# A helical minibinder against a DUF3010 family protein

The starting design was a minibinder of 94 residues that lay with its second and third helices, and the loop between them, against a DUF3010 family protein from Rhizobium sp. MHM7A. All structures and outcomes described here were computed by a structure prediction model, without experimental confirmation.

Target sequence: MINAEQGRARPCLFEELKMAILGVDLDSKTLRWVEVHSNGTSHEAGASGRIVLTGTRDAEAMKRFAKAFQDVLTEIGPTKIAIKEKAETGRMRAGAASLKMEGLALYLADIPVEFISGSKINKCQATHSRLKDAELEAFKAAVCAAT

Starting binder: SVDDFDDAFEDLKEALENVDPKDEEELRKIYEKLKKLRKKLQKFGDENIDKDSSEAEEEAYRKIARQYRRLKRKFKRIVEKSAKKAEKEKKKNQ

Predicted starting complex, target first:
Amino acid sequence: MINAEQGRARPCLFEELKMAILGVDLDSKTLRWVEVHSNGTSHEAGASGRIVLTGTRDAEAMKRFAKAFQDVLTEIGPTKIAIKEKAETGRMRAGAASLKMEGLALYLADIPVEFISGSKINKCQATHSRLKDAELEAFKAAVCAAT
Amino acid sequence: SVDDFDDAFEDLKEALENVDPKDEEELRKIYEKLKKLRKKLQKFGDENIDKDSSEAEEEAYRKIARQYRRLKRKFKRIVEKSAKKAEKEKKKNQ
């Protein structure tokens, strides 16, 4: 986009600088994230992506994951992280990779982290036509944290 | 180097403390400073942080990145409050 040549770039400046919640879903060895802007009644997705933990007992893999997540936090600049809650015990407990990724996300966060229950996410009817199905859980987590 | 970031962060902190939120030209100058600092931070990370980096190098990168994020969040808050006030005043005048 050619923003610098026209005075109509002013909405683009403020749009890029909107406050954001980072929605996060941890599934198997993949962290999926969605940048969400909310005004309370409308929820818009911005950037989205995924980060893969390539080994659960590999320090190099942990360092690569940590740097990648830190870089997402730096690029997006969210004011809150909303993570889909994972069971830590019992029959439905999350796997080791998911819990290790959650721990790294908590360690790296310098902003509030809110955990959103699967029940609350399942009740969330927010949709977004541009998002892949795999990204909807992360999106819904952020929507739940915004309301 | 880390020292170069300290100077840039102090300059940006002072600009943020003194900016009039209605001064759109000064807000744009601050945003340009933030964008330059982001590029510098990315270059630092790309050049110094890999599988062979030391704990000291990784800690330095984390600290610098956190300082940048803190300042960016402060700027976003100022811009958002300014935009909300302008929209509210617009509705009152209608």

The binder's third helix ran along the target helix bearing K63, Q70 and T74, and reached loop residues L17, M19 and D110. Its second helix touched target L13, T74 and E75. Each variant was built on, and compared with, the parent sequence, meaning the best design up to that point.

## The second helix and its neighbours

The first mutation, I30V, shortened a second-helix residue that had no steady contact with the target. The predicted interface was better than that of the parent sequence, and V30 was carried forward. The valine made no steady contact either, but binder E25 gained a salt bridge to target R10, while binder R62 and E80 settled against target Y107 and F14. Any benefit was presumably indirect.

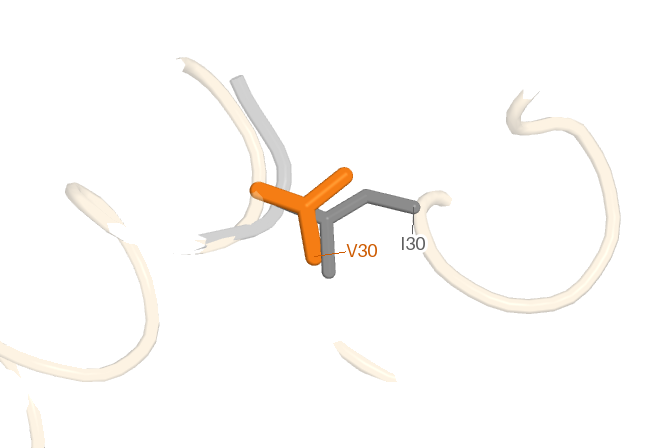
Binder mutation I30V, with no target residue near enough to draw; close-ups show the old side chain in gray, the new in orange and target residues in blue. Here and below, any dashes link polar atoms that lie close in one sampled model; the text goes by what most predictions agree on, which may be fewer bonds.

R38I/K51R changed an arginine that formed a salt bridge with target E75 and a loop lysine that rested on target E60. If tested, this variant would be expected to fall behind the parent sequence. I38 touched T74 and E75 without pairing charges, and R51 kept E60 but approached the positive target R64. Either the lost bridge or the repulsion could have been responsible.

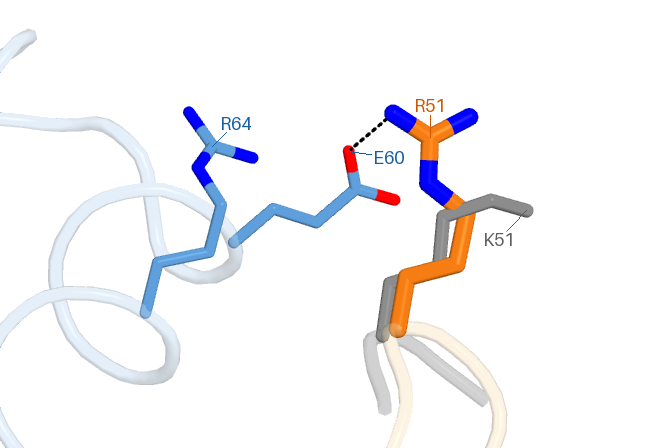
Binder mutation K51R with target E60 and R64.

L41Q/F75E replaced a leucine that grazed target T74 and a third-helix phenylalanine that lay against target L17. Bearing these mutations, the binder was predicted to bind far less strongly. The model could not place it reliably. Making two hydrophobic residues polar may have disturbed the interface or the binder's own core.

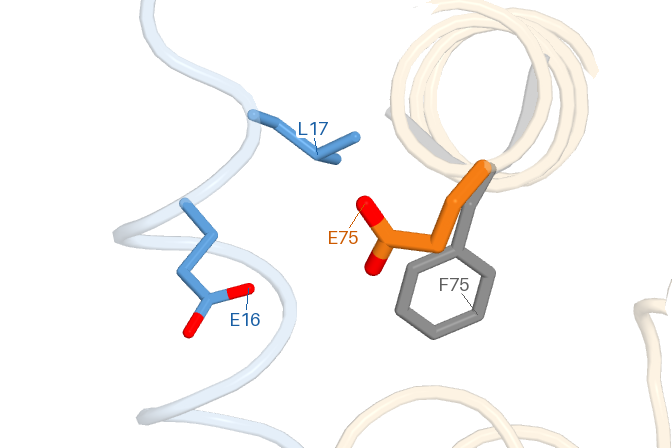
Binder mutation F75E with target E16 and L17.

## Along the third helix

R73Q altered an arginine that touched target T79 and I111 and formed a salt bridge with D110. This variant's computed affinity was far lower than that of the parent sequence. Glutamine made only a hydrogen bond to the backbone of target P78. As the sole mutation, it suggested that arginine's reach and charge suited the acidic D110.

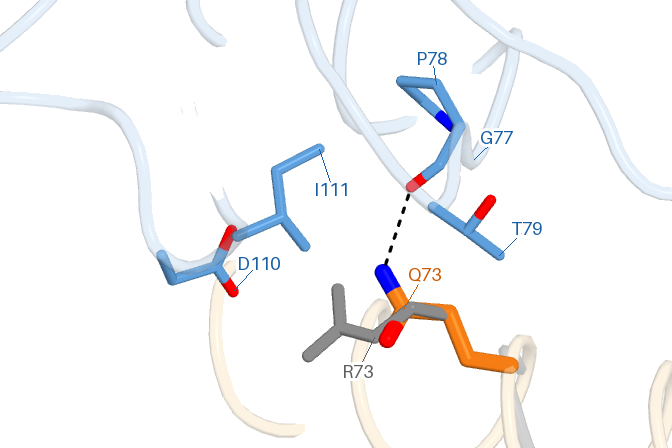
Binder mutation R73Q with target G77, P78, T79, D110 and I111.

E58F/K72F exchanged a glutamate paired with target K63 and a lysine hydrogen-bonded to the backbone of target E75. Engineered into the parent sequence, the mutations tightened predicted binding, and both were kept. F58 lay against target A66 and K67, and F72 against L17 and G77. Added nonpolar contact may have outweighed the lost polar bonds, though the two contributions could not be separated.

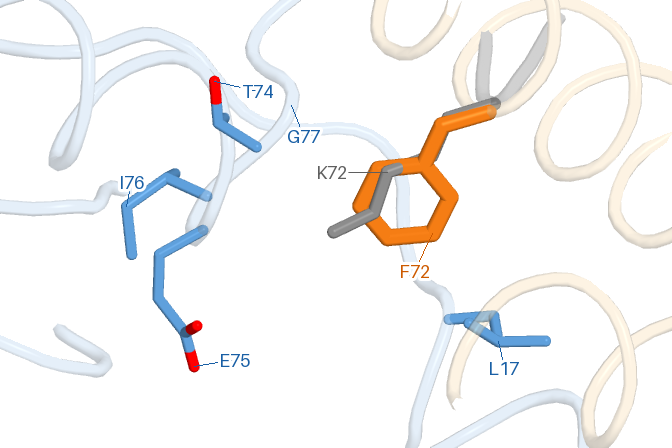
Binder mutation K72F with target L17, T74, E75, I76 and G77.

R28Y/R62F replaced a second-helix arginine touching target L13 and a third-helix arginine that met Q70 and hydrogen-bonded to Y107. Predicted affinity went up, and this variant became the parent sequence. Y28 retained L13, added R10 and hydrogen-bonded to the backbone of P11. F62 nestled among target A66, K67, Q70 and L108, while binder F58 shifted toward K63. Both new rings probably suited surfaces made partly from the hydrocarbon stems of long polar side chains.

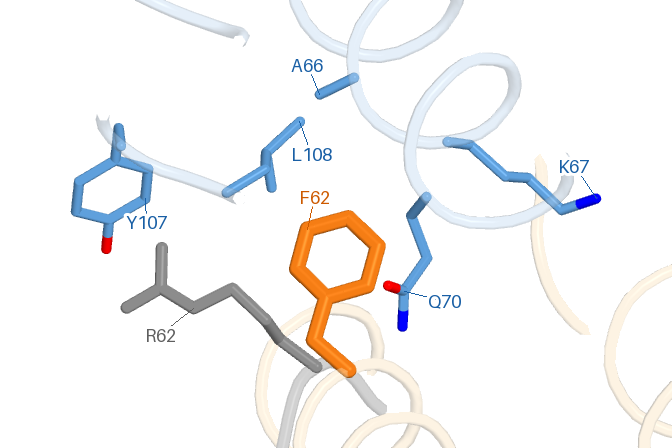
Binder mutation R62F with target A66, K67, Q70, Y107 and L108.

K51S/R69L changed the lysine beside target E60 and an arginine that hydrogen-bonded to Q70 and T74, leaned on L73 and paired with D110. The modelled interface was far worse than that of the parent sequence. No dependable arrangement of the complex emerged. Leucine could supply none of the arginine's polar bonds, a plausible cause, although K51S may have contributed.

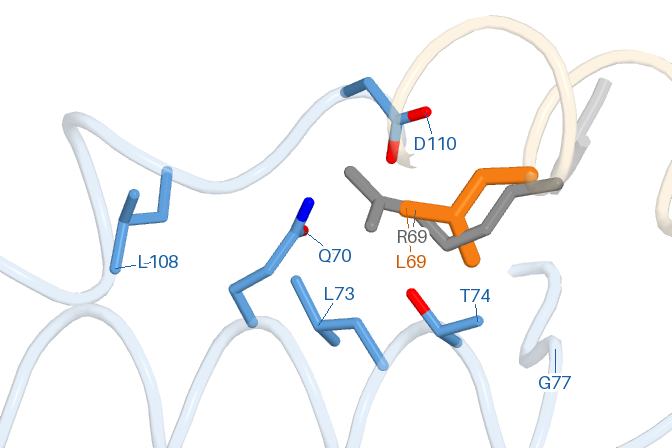
Binder mutation R69L, with the variant laid onto the parent's pose, beside target Q70, L73, T74, G77, L108 and D110.

E25D/F58E shortened the glutamate paired with target R10 and returned position 58, then resting on target K63, to its original residue. In a test, this variant would be expected to trail the parent sequence by a wide margin. D25 kept its salt bridge and E58 regained one with K63, but binder R38 lost its bridge to E75 and binder Y61 left K67. The ring at 58 may have seated the helix better than a charge pair did, but E25D could not be excluded.

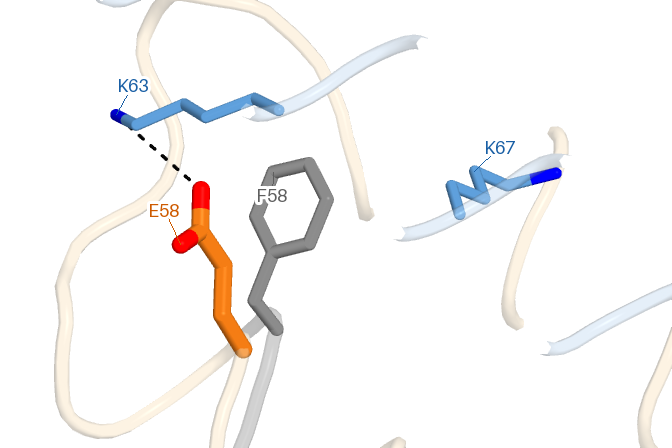
Binder mutation F58E with target K63 and K67.

## Around target T74 and the adjoining loops

A65E/R73I replaced an alanine against target Q70 and the arginine spanning T79, I111 and D110. With these mutations, the binder was predicted to bind less strongly. E65 hydrogen-bonded to T74 but sat near the like-charged D71, and I73 touched G77 and T79 with no bridge to D110. Losing that bridge fitted the R73Q result, though the contacts did not clearly explain why this decline was smaller.

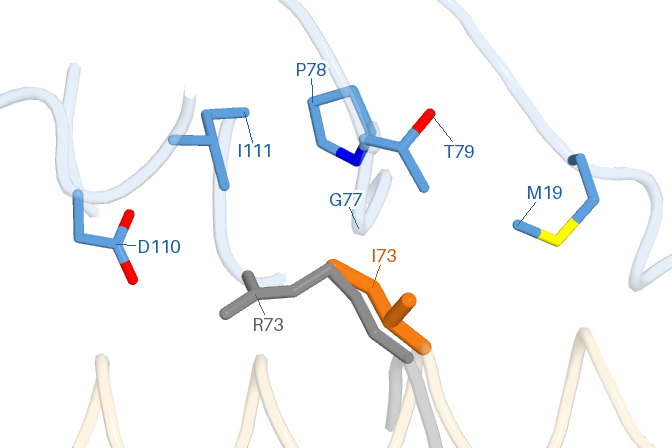
Binder mutation R73I with target M19, G77, P78, T79, D110 and I111.

F72R/V79F changed residues then touching target G77 and L13, respectively. The variant's computed affinity was much lower than that of the parent sequence. R72 hydrogen-bonded to the backbone of T74 and F79 met F14 and L17, but binder Y28 lost R10 and P11, and binder R38 lost its bridge to E75. One or both new side chains may have nudged the second helix out of position.

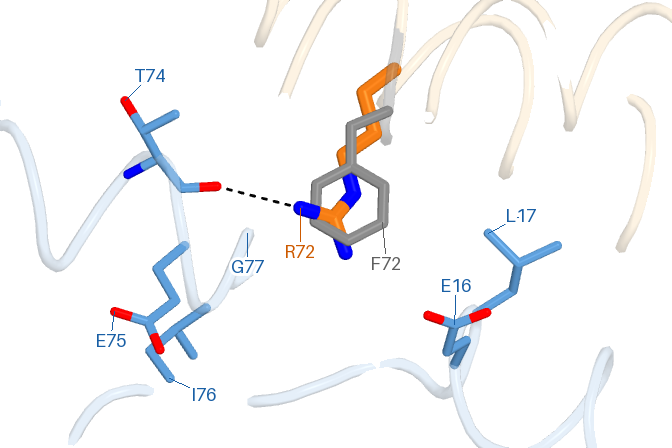
Binder mutation F72R with target E16, L17, T74, E75, I76 and G77.

Q42I/F72D altered a second-helix glutamine with no steady target contact and the phenylalanine on target G77. Introduced into the parent sequence, the pair strengthened predicted binding and was retained. I42 fitted against target D71 and T74, D72 only brushed G77, and binder D46 regained a salt bridge to K67 while nearing the like-charged D71. The new isoleucine contact was a plausible but unisolated source of the gain. Neither a ring at 72 nor the R38 salt bridge, lost here too, appeared essential.

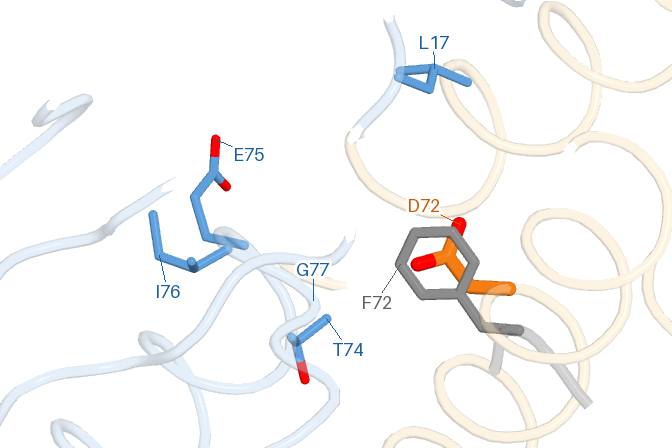
Binder mutation F72D with target L17, T74, E75, I76 and G77.

## Target Q70 and its surroundings

L41Y/R69H replaced the leucine at the edge of target T74 and the arginine linking Q70, L73, T74 and D110. Predicted affinity dropped sharply. The model found no convincing placement for the binder. Histidine, shorter and mostly uncharged, probably could not span those partners, though tyrosine might also have crowded position 41.

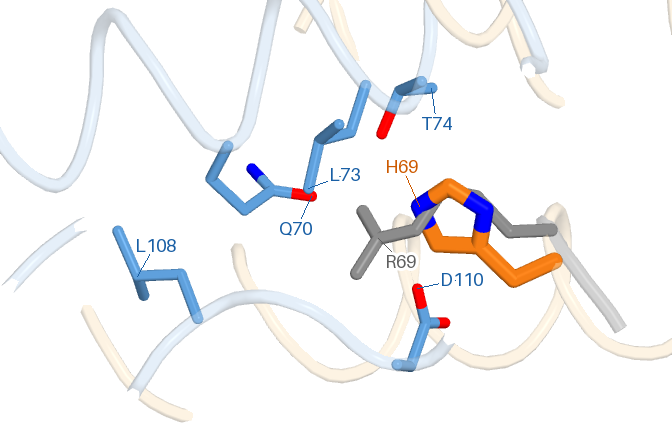
Binder mutation R69H, with the variant laid onto the parent's pose, beside target Q70, L73, T74, L108 and D110.

R69N/A83K changed the same arginine and a third-helix alanine without steady target contact. The modelled interface was worse than that of the parent sequence. N69 kept only a hydrogen bond to T74, and binder F62 lost L108. New contacts from K83 to target F14 and from binder E55 to target K63 may have partly compensated.

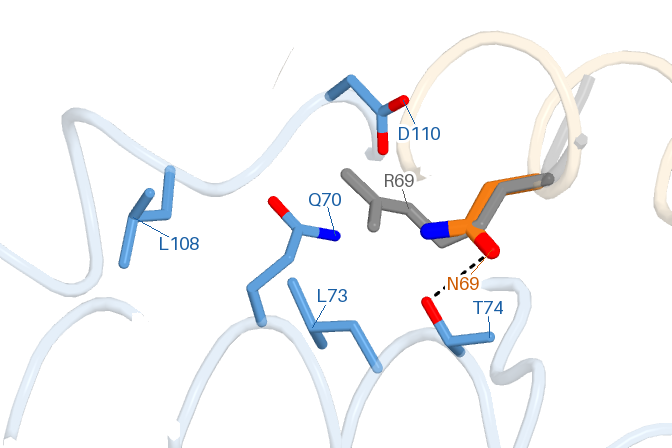
Binder mutation R69N with target Q70, L73, T74, L108 and D110.

R69K/K76R swapped the basic residues at position 69 and at position 76, where lysine touched target M19 and hydrogen-bonded to the backbone of G77. If tested, this variant would be expected to finish far behind the parent sequence. K69 preserved the D110 bridge and most contacts, but not the hydrogen bond to T74. R76 traded both of the lysine's partners for L17, and binder F62 again lost L108. Conserving charge was apparently insufficient at one or both sites.

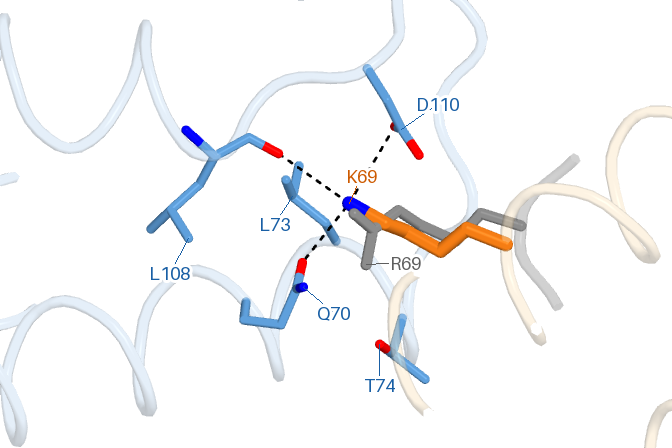
Binder mutation R69K with target Q70, L73, T74, L108 and D110.

E24N/F62Q replaced a second-helix glutamate that skimmed target P11 and the ring lodged among A66, K67, Q70 and L108. Carrying these mutations, the binder was predicted to bind much more weakly. It adopted a different pose, in which neither new residue steadily touched the target. Loss of the ring seemed the likelier cause, given how little E24 had contacted.

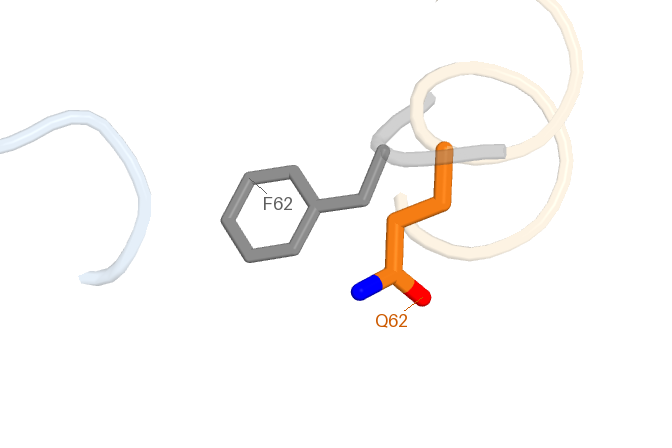
Binder mutation F62Q, with the parent binder laid onto the new pose and no target residue near enough to draw.

## What the target asks of a binder

The best design was the Q42I/F72D variant, which differed from the start by R28Y/I30V/Q42I/E58F/R62F/K72D. It was predicted to bind far better than the starting design, with a confidently modelled interface.

Final binder: SVDDFDDAFEDLKEALENVDPKDEEELYKVYEKLKKLRKKLIKFGDENIDKDSSEAEFEAYFKIARQYRRLDRKFKRIVEKSAKKAEKEKKKNQ

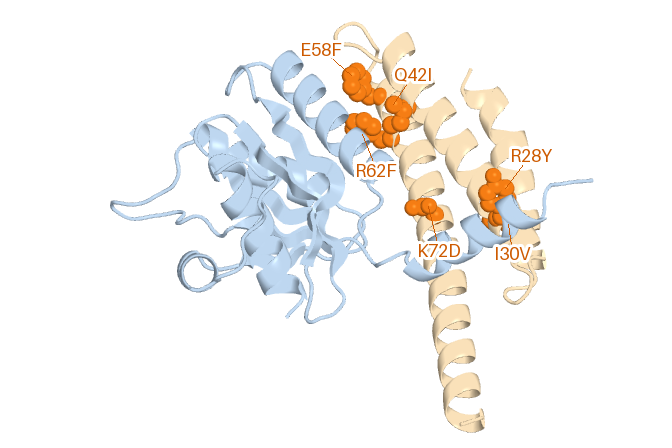
The final complex, with the target in pale blue, the binder in pale orange and side chains that differ from the start as orange spheres.

The predictions favored nonpolar contact along the target helix from K63 to T74, supplied by phenylalanines at binder positions 58 and 62 and isoleucine at 42, with tyrosine at 28 against target R10. They also favored arginines at binder positions 69 and 73, both paired with target D110, the former also hydrogen-bonding to Q70 and T74. Binder K76 and V79 covered target M19, G77, F14 and L17, whereas position 72 needed little contact.

The predictions argued against replacing either arginine, making positions 58 or 62 polar, or disturbing L41 and F75. They also cautioned against an acid at 65 near target D71 and an arginine at 51 near target R64. Apart from I30V and R73Q, these preferences rested on paired mutations, leaving each residue's individual share uncertain.